Biochemist: A histidine stands out at this site, in a loop beside a largely nonpolar helical surface. The target is a bacterial winged helix DNA-binding domain-containing protein.

Its sequence: MEALSVADSDDIIHQPLRLKIMAALSAEKGQPLDFPRLKTITKATDGNLGSHLATLEKAGYVVIEKDFVGKRPRTQAKLTPQGRKAFRAHVDYLRSVVEAAEDEGG

The starting nanobody, numbered sequentially along its chain: QVQLVESGGGLVQAGGSLRLSCAASGSDSTFFLMGWYRQAPGKQREVVATSFSFGFTLYADSVKGRFTISRDNDKNTVDLQMNNLKPEDTADYYCRALDELSRGVFYGYWGQGTQVTVSS

Folding the sequences together gives this model.
């Protein structure tokens, strides 16, 4: 049996930079983060951050809004309800990995 | 190859503080997870606090608000600041590092442990 399975949710979230993005947005409790703040938190380059945000948006996990503050363009991202639910499920998986060690004899 | 060395354990009065430190050697990569587990006499080993490489942390309910985990990925170290210690925190404390060898495949390492005793 191949592990081709439910790759969408796991494969979309379980990637180093996408994990950082999802964790950062989850901490904001529905408030958006702008691109410079996300860049600081994730330590990503502009192109790399933009590409992974687009991947998360395509999956329905984030919404990306582009507007202006004065004449300066602003890009913001926030979790969708679907994205928050998917990240919570992924955290539950991670918690199970952490807790599996409790049953090991050591 | 990989070795985890804990330090900072000891005897402390209830209400006191200790800081545990763990340094990993023998790996150049950032571990997916570094954290602290503990085992009290006659009890199962339990997670205390974990820090993921992507900045997410998990705490056991019994230590939230009292313990703070911090991690330095460049130095491969993880520290646990333990405040307002209680006798029930008495245990052997173990450092754990978890490496992701490939997507979804993990290999874990344990330290030798450091004893924390909290007297009333």
């Amino acid at each position: 049996m191949e592990a081709l399975s439910v790759a969408d949710s796991d494969d979309i979230i379980h990637q180093p930079l996408r994990l950082k993005i999802m964790a950062a947005l989850s901490a904001e409790k529905g408030q958006p983060l702008d691109f410079p703040r996300l860049k600081t938190i994730t330590k990503a380059t502009d192109g790399n951050l933009g590409s992974h945000l687009a991947t998360l948006e395509k999956a329905g996990y984030v919404v990306i809004e582009k507007d202006f503050v004065g004449k300066r363009p602003r890009t913001q991202a926030k979790l969708t309800p679907q994205g928050r639910k998917a990240f919570r499920a992924h955290v539950d998986y991670l918690r199970s990995v952490v807790e599996a060690a409790e049953d090991e004899g050591g | 190859q990989v070795q985890l060395v804990e330090s900072g354990g000891g005897l402390v009065q209830a209400g006191g503080s200790l800081r545990l430190s763990c340094a990993a050697s023998g790996s150049d990569s950032t571990f997916f997870l570094m954290g602290w587990y503990r085992q009290a006499p006659g009890k199962q080993r339990e997670v205390v606090a974990t820090s993921f490489s992507f900045g997410f942390t998990l705490y056991a309910d019994s230590v939230k608000g009292r313990f703070t985990i911090s991690r330095d990925n460049d130095k491969n170290t993880v520290d646990l600041q333990m405040n307002n210690l209680k006798p029930e925190d008495t245990a052997d404390y173990y450092c754990r590092a978890l490496d992701e060898l490939s997507r979804g495949v993990f290999y874990g390492y344990w330290g030798q442990g450091t004893q924390v005793t909290v007297s009333s």

Structural biologist: That is the target's His14. All structures and outcomes here are computed rather than measured, with binding changes reflecting how a model rates each variant's predicted interface.

Biochemist: What does F106V do? The binder's Phe106, in CDR3, only grazes the target's His14 and Tyr93.

Structural biologist: Predicted binding is sharply reduced, and no reliable pose emerges. Such light contacts don't explain that; perhaps the ring supports the loop's shape.

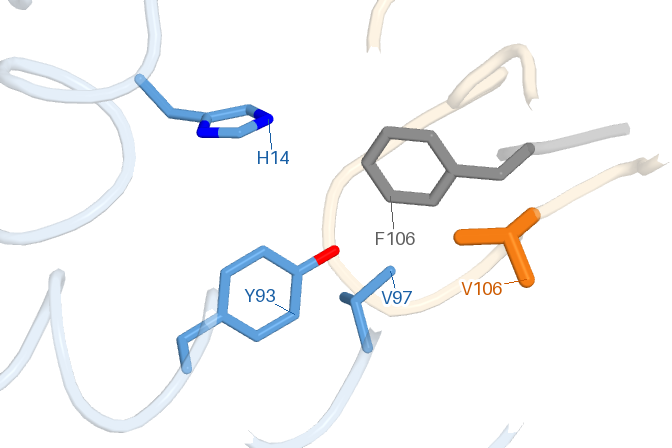
F106V near the target's His14, Tyr93 and Val97, with the old side chain gray, the new one orange and target residues blue. Dashes in these pictures mark polar contacts in a single prediction; the discussion ignores those that don't recur across predictions.

Biochemist: And E100R/R103G, also in CDR3? Glu100 hydrogen-bonds to the target's His14, while Arg103 rests against that histidine and forms a salt bridge with the target's Asp11.

Structural biologist: A predicted loss. Arg100 hydrogen-bonds to His14, including its backbone, but Gly103 makes no lasting contact. Losing the salt bridge may contribute, as may reversing the charge at 100.

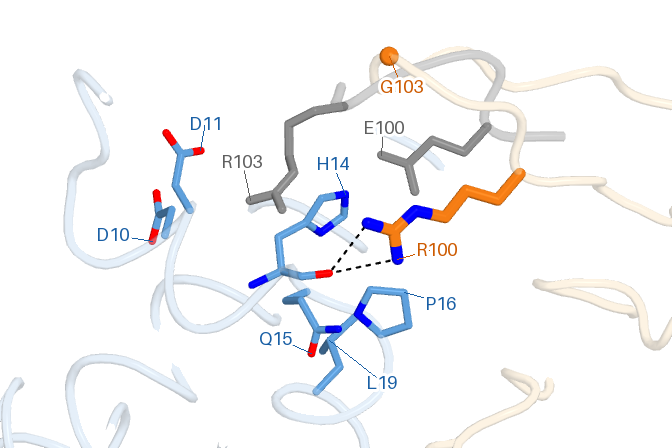
E100R/R103G beside the target's Asp11 and His14.

Biochemist: In CDR2, Thr50 touches the target's Val98, and Phe56 its Phe87 and Val91. What about T50L/F56W?

Structural biologist: Predicted binding is essentially unchanged. The larger Trp56 additionally reaches the target's Ala23 and Ser26, but Leu50 lets go of Val98. The pose shifts, costing framework Tyr37 its hydrogen bond to Val98's backbone, so gains and losses may cancel.

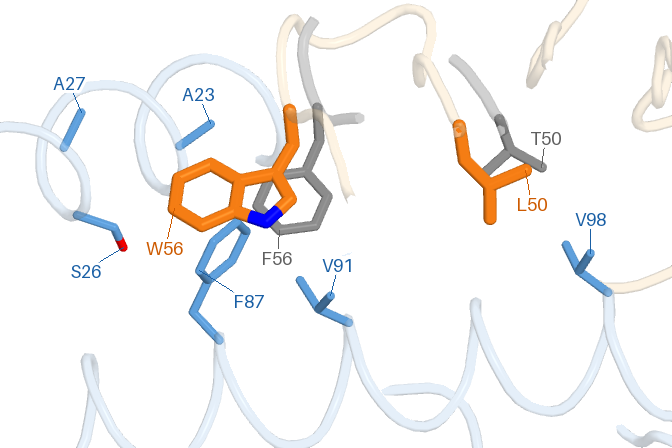
T50L/F56W with the target's Ala23, Ser26, Phe87, Val91 and Val98.

Biochemist: Take F54D/L58D/R96W/E100H. CDR2's Phe54 lies against the target's Leu19, Lys20, Ala23 and Leu94, and Leu58 against its Arg95. CDR3's Arg96 meets the target's Ala101 and pairs with its Glu104, while Glu100 bonds to His14.

Structural biologist: The modelled interface deteriorates badly, leaving no trustworthy pose. Putting aspartate into Phe54's mostly nonpolar surroundings is probably costly, though no edit is isolated.

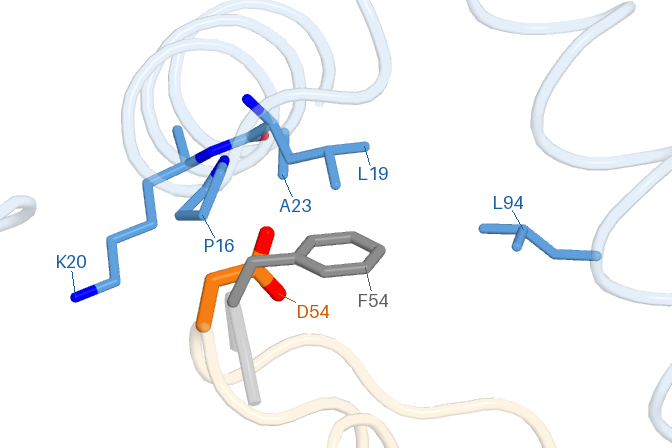
F54D overlaid on the earlier pose, among the target's Leu19, Lys20, Ala23 and Leu94.

Biochemist: How does L33Y/F52V/R96Y/E100T fare? CDR1's Leu33 brushes the target's Val98, CDR2's Phe52 contacts its Leu94, and Arg96 and Glu100 have the partners just described.

Structural biologist: There is a large predicted loss. In a shifted pose, Tyr33, Val52 and Tyr96 meet the target's Leu94, Val91 and Val98 respectively, while Thr100 holds nothing. The new packing may not repay the lost polar links.

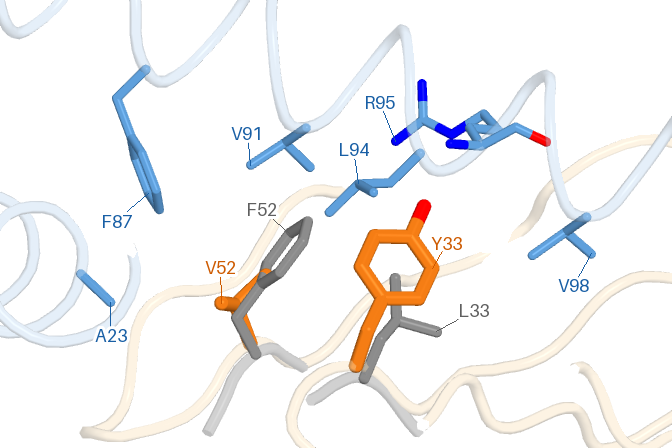
L33Y/F52V near the target's Val91, Leu94 and Val98, with the old binder laid onto the new pose.

Biochemist: Consider F56W/L58A/R103L/F106A. On the target, Phe56 contacts Phe87 and Val91, Leu58 Arg95, and Arg103 Asp11 and His14; Phe106 skims His14 and Tyr93.

Structural biologist: This is predicted to diminish binding greatly, with no dependable pose. Trp56 is tolerated alongside T50L, so suspicion falls on the others, particularly as shrinking Phe106 is damaging by itself.

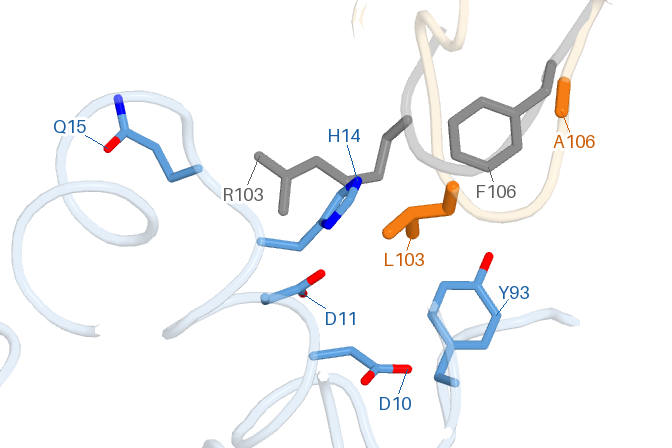
R103L/F106A overlaid on the earlier pose, near the target's Asp11, His14 and Tyr93.

Biochemist: What of F52W/L58K/R103Y/G104Y? Phe52 touches the target's Leu94, Leu58 its Arg95, and Arg103 its Asp11 and His14. CDR3's Gly104 just brushes its Tyr93.

Structural biologist: Predicted binding is reduced. Trp52 spreads across the target's Leu94, Arg95 and Val98, and both new tyrosines hydrogen-bond to Asp11. However, Lys58 puts a positive charge beside Arg95, the Asp11 salt bridge goes, and the pose shifts. Those costs may outweigh the added contact.

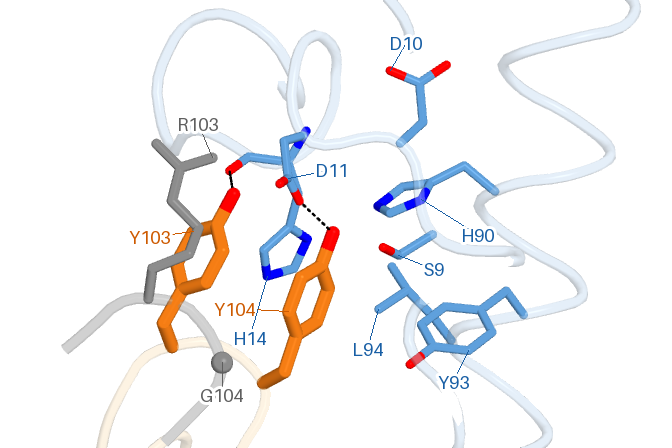
R103Y/G104Y with the target's Asp11, His14, His90 and Tyr93.

Biochemist: And E100Q alone, where the binder's glutamate hydrogen-bonds to the target's His14?

Structural biologist: The modelled interface deteriorates. Gln100 keeps no stable contact despite its similar size, suggesting that the charged carboxylate is a better acceptor for the histidine than a neutral amide.

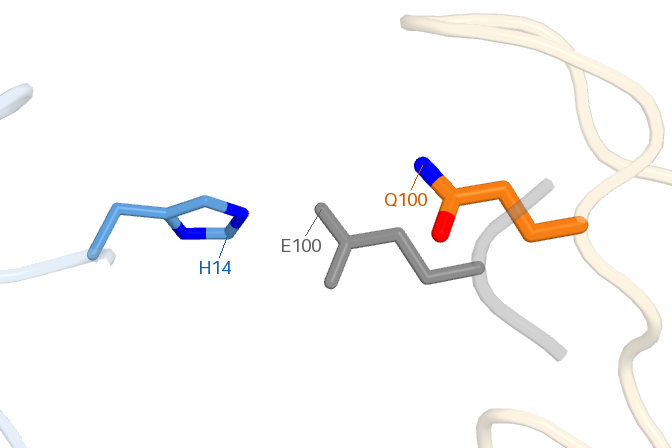
E100Q beside the target's His14.

Biochemist: Next is F54T/R103S/G104Y/V105E. Phe54 sits in the target's Leu19 patch, Arg103 pairs with its Asp11, Gly104 grazes its Tyr93, and Val105 has no regular partner.

Structural biologist: A large predicted loss, without a credible pose. Removing both the ring and the salt bridge could explain it, but the effects can't be separated here.

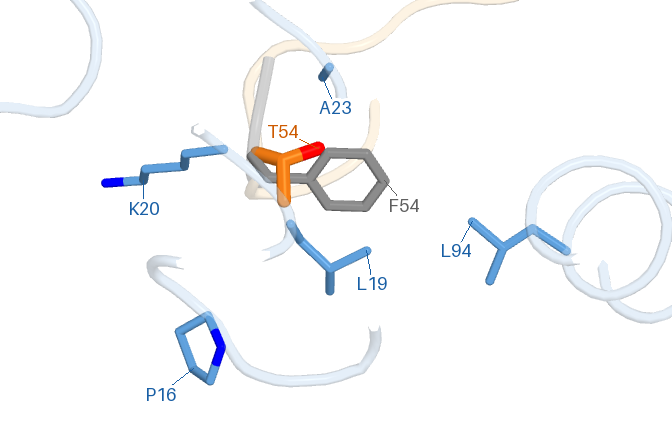
F54T overlaid on the earlier pose, facing the target's Leu19, Lys20, Ala23 and Leu94.

Biochemist: What happens with F56Y, at the ring touching the target's Phe87 and Val91?

Structural biologist: Predicted binding is improved, making this the best design so far. Tyr56 keeps the same partners, so an aromatic ring appears to suit this nonpolar spot. The contacts don't reveal what the hydroxyl adds.

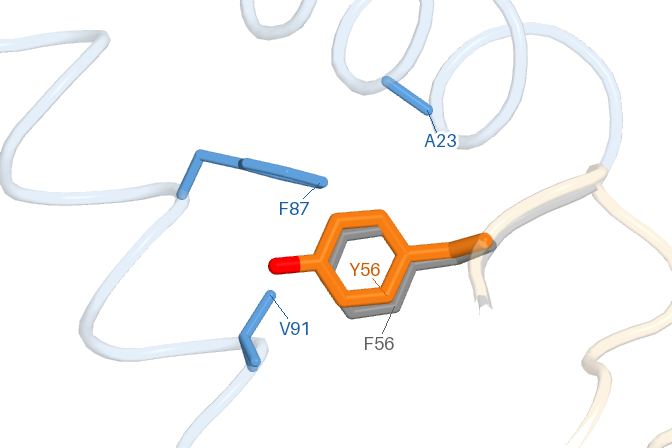
F56Y with the target's Ala23, Phe87 and Val91.

Biochemist: Building on that, L33E/R96I? Leu33 lightly touches the target's Val98. Arg96 contacts its Ala101 and now forms salt bridges with its Glu2 and Glu104.

Structural biologist: The pair is predicted to boost binding, and both edits carry forward. Ile96 settles against Val98, a nonpolar match, while Glu33 only skims Leu94 and Val98. As the pose shifts, the binder's Tyr37 trades its bond to Val98's backbone for one to the target's Glu99, and CDR1's Phe32 reaches the target's Leu19. That reseating may explain the gain, though neither edit can claim it alone.

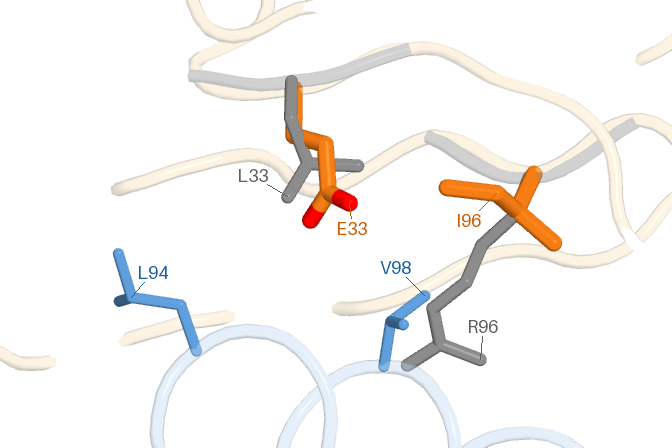
L33E/R96I near the target's Leu94 and Val98, with the old binder laid onto the new pose.

Biochemist: What about F54T by itself? Phe54 now contacts the target's Leu19, Lys20, Ala23, Phe87 and Leu94.

Structural biologist: Predicted binding is severely reduced, and the pose becomes uncertain. A small, polar threonine presumably cannot cover the nonpolar surface that the ring spans between helices.

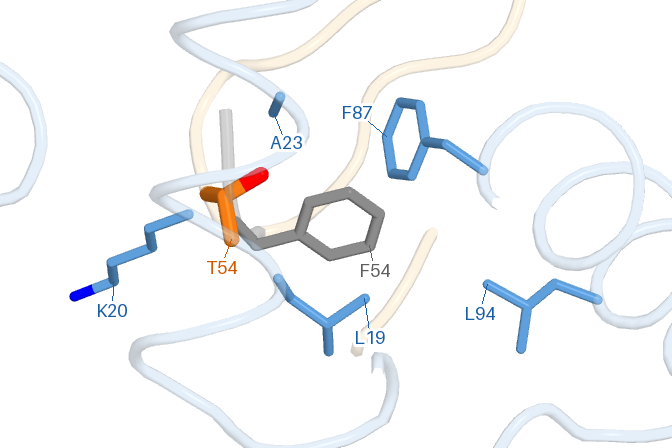
F54T overlaid on the earlier pose, among the target's Leu19, Lys20, Ala23, Phe87 and Leu94.

Biochemist: And G104L? The binder's Gly104 hardly meets the target's His14 and Tyr93.

Structural biologist: The modelled interface deteriorates greatly, with no reliable placement. Glycine may permit a backbone shape that CDR3 favors. Bulk alone is an incomplete explanation, since tyrosine finds room here in one shifted, lower-rated variant.

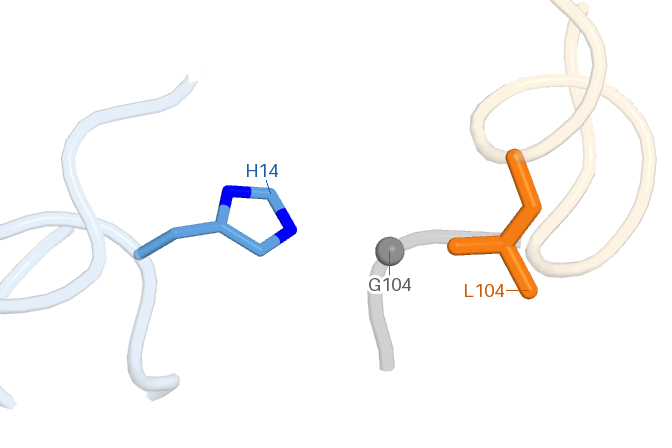
G104L overlaid on the earlier pose, beside the target's His14.

Biochemist: Then F52Y/Y56F/L58P/Y107H? Phe52 touches the target's Val91 and Leu94, and Tyr56 its Phe87 and Val91. Leu58 grazes Val91 and Arg95, while CDR3's Tyr107 has no consistent contact.

Structural biologist: A predicted gain, so this becomes the best design so far. Tyr52 keeps Leu94, the restored Phe56 keeps its partners, Pro58 skims Arg95, and His107 stays free. The contacts don't account for the gain. Proline might stiffen the end of CDR2, but no edit is isolated.

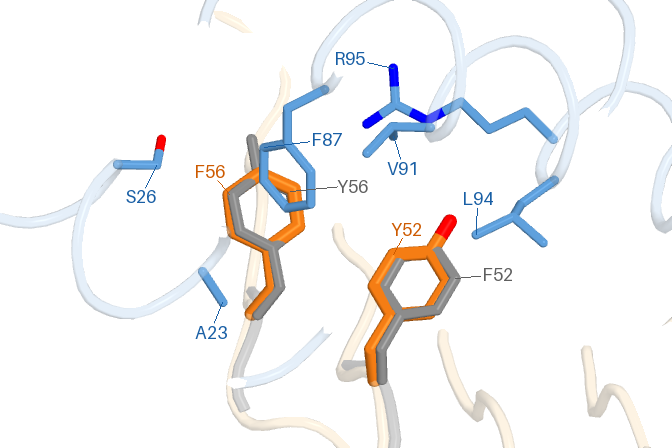
F52Y/Y56F with the target's Phe87, Val91, Leu94 and Arg95.

Biochemist: How about F54L/G108N? Phe54 lies against the target's Leu19, Lys20, Ala23 and Phe87, and CDR3's Gly108 brushes its Ala101.

Structural biologist: Predicted binding is heavily reduced, and no convincing pose remains. Leucine is nonpolar but lacks the broad, flat ring, which may matter here. Replacing the glycine could also strain the loop.

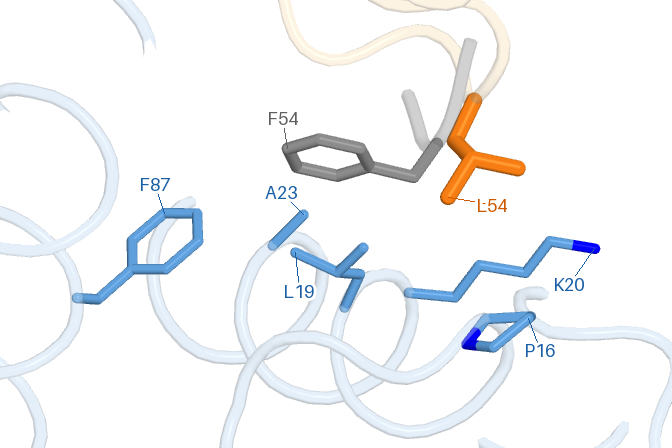
F54L overlaid on the earlier pose, near the target's Leu19, Lys20, Ala23 and Phe87.

Biochemist: And I96H, where the binder's isoleucine rests on the target's Val98?

Structural biologist: That brings a large predicted loss and an unreliable pose. A polar imidazole probably matches the valine less well than a branched hydrocarbon does.

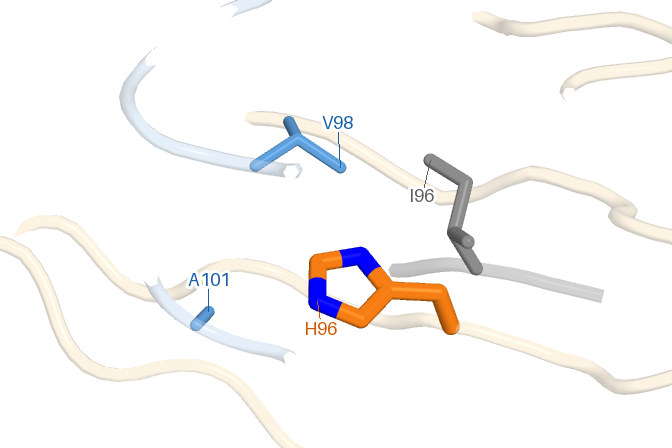
I96H near the target's Val98 and Ala101.

Biochemist: Which design is best overall?

Structural biologist: The one carrying L33E/F52Y/L58P/R96I/Y107H relative to the start. Its predicted binding is greatly improved, and its interface is confidently modelled.

Its sequence: QVQLVESGGGLVQAGGSLRLSCAASGSDSTFFEMGWYRQAPGKQREVVATSYSFGFTPYADSVKGRFTISRDNDKNTVDLQMNNLKPEDTADYYCIALDELSRGVFHGYWGQGTQVTVSS

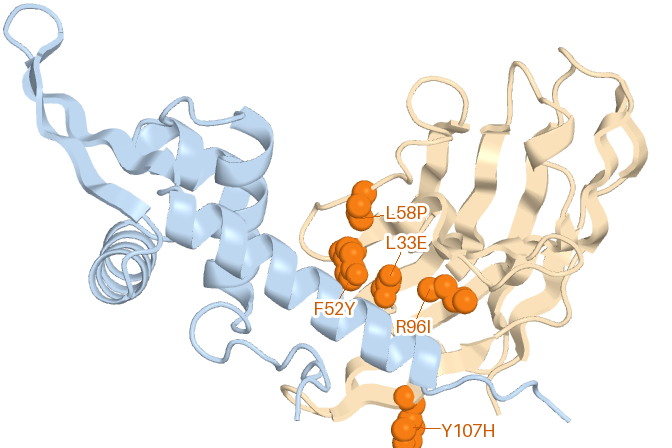
The final complex, with the target pale blue, the binder pale orange and side chains that differ from the start as orange spheres.

Biochemist: So what does this target want from a binder?

Structural biologist: The predictions favor aromatic cover for its nonpolar helical surface. That means the binder's Phe54 against the target's Leu19, Lys20, Ala23 and Phe87, phenylalanine or tyrosine at 56 against Phe87 and Val91, and rings at 32, 52 and 106 around Leu94. The target's Val98 suits nonpolar neighbors such as the binder's Ile96 and Leu98. Polar anchors complete the interface: Glu100 bonds to the target's His14, and framework Tyr37 and Trp110 bond to its Glu99 and Val98 backbone, respectively.

The predictions argue against shrinking Phe54 or Phe106, neutralizing Glu100, and placing leucine at 104 or histidine at 96. Replacing Arg103 or putting lysine beside the target's Arg95 also looks unfavorable, though that evidence comes only from combined edits.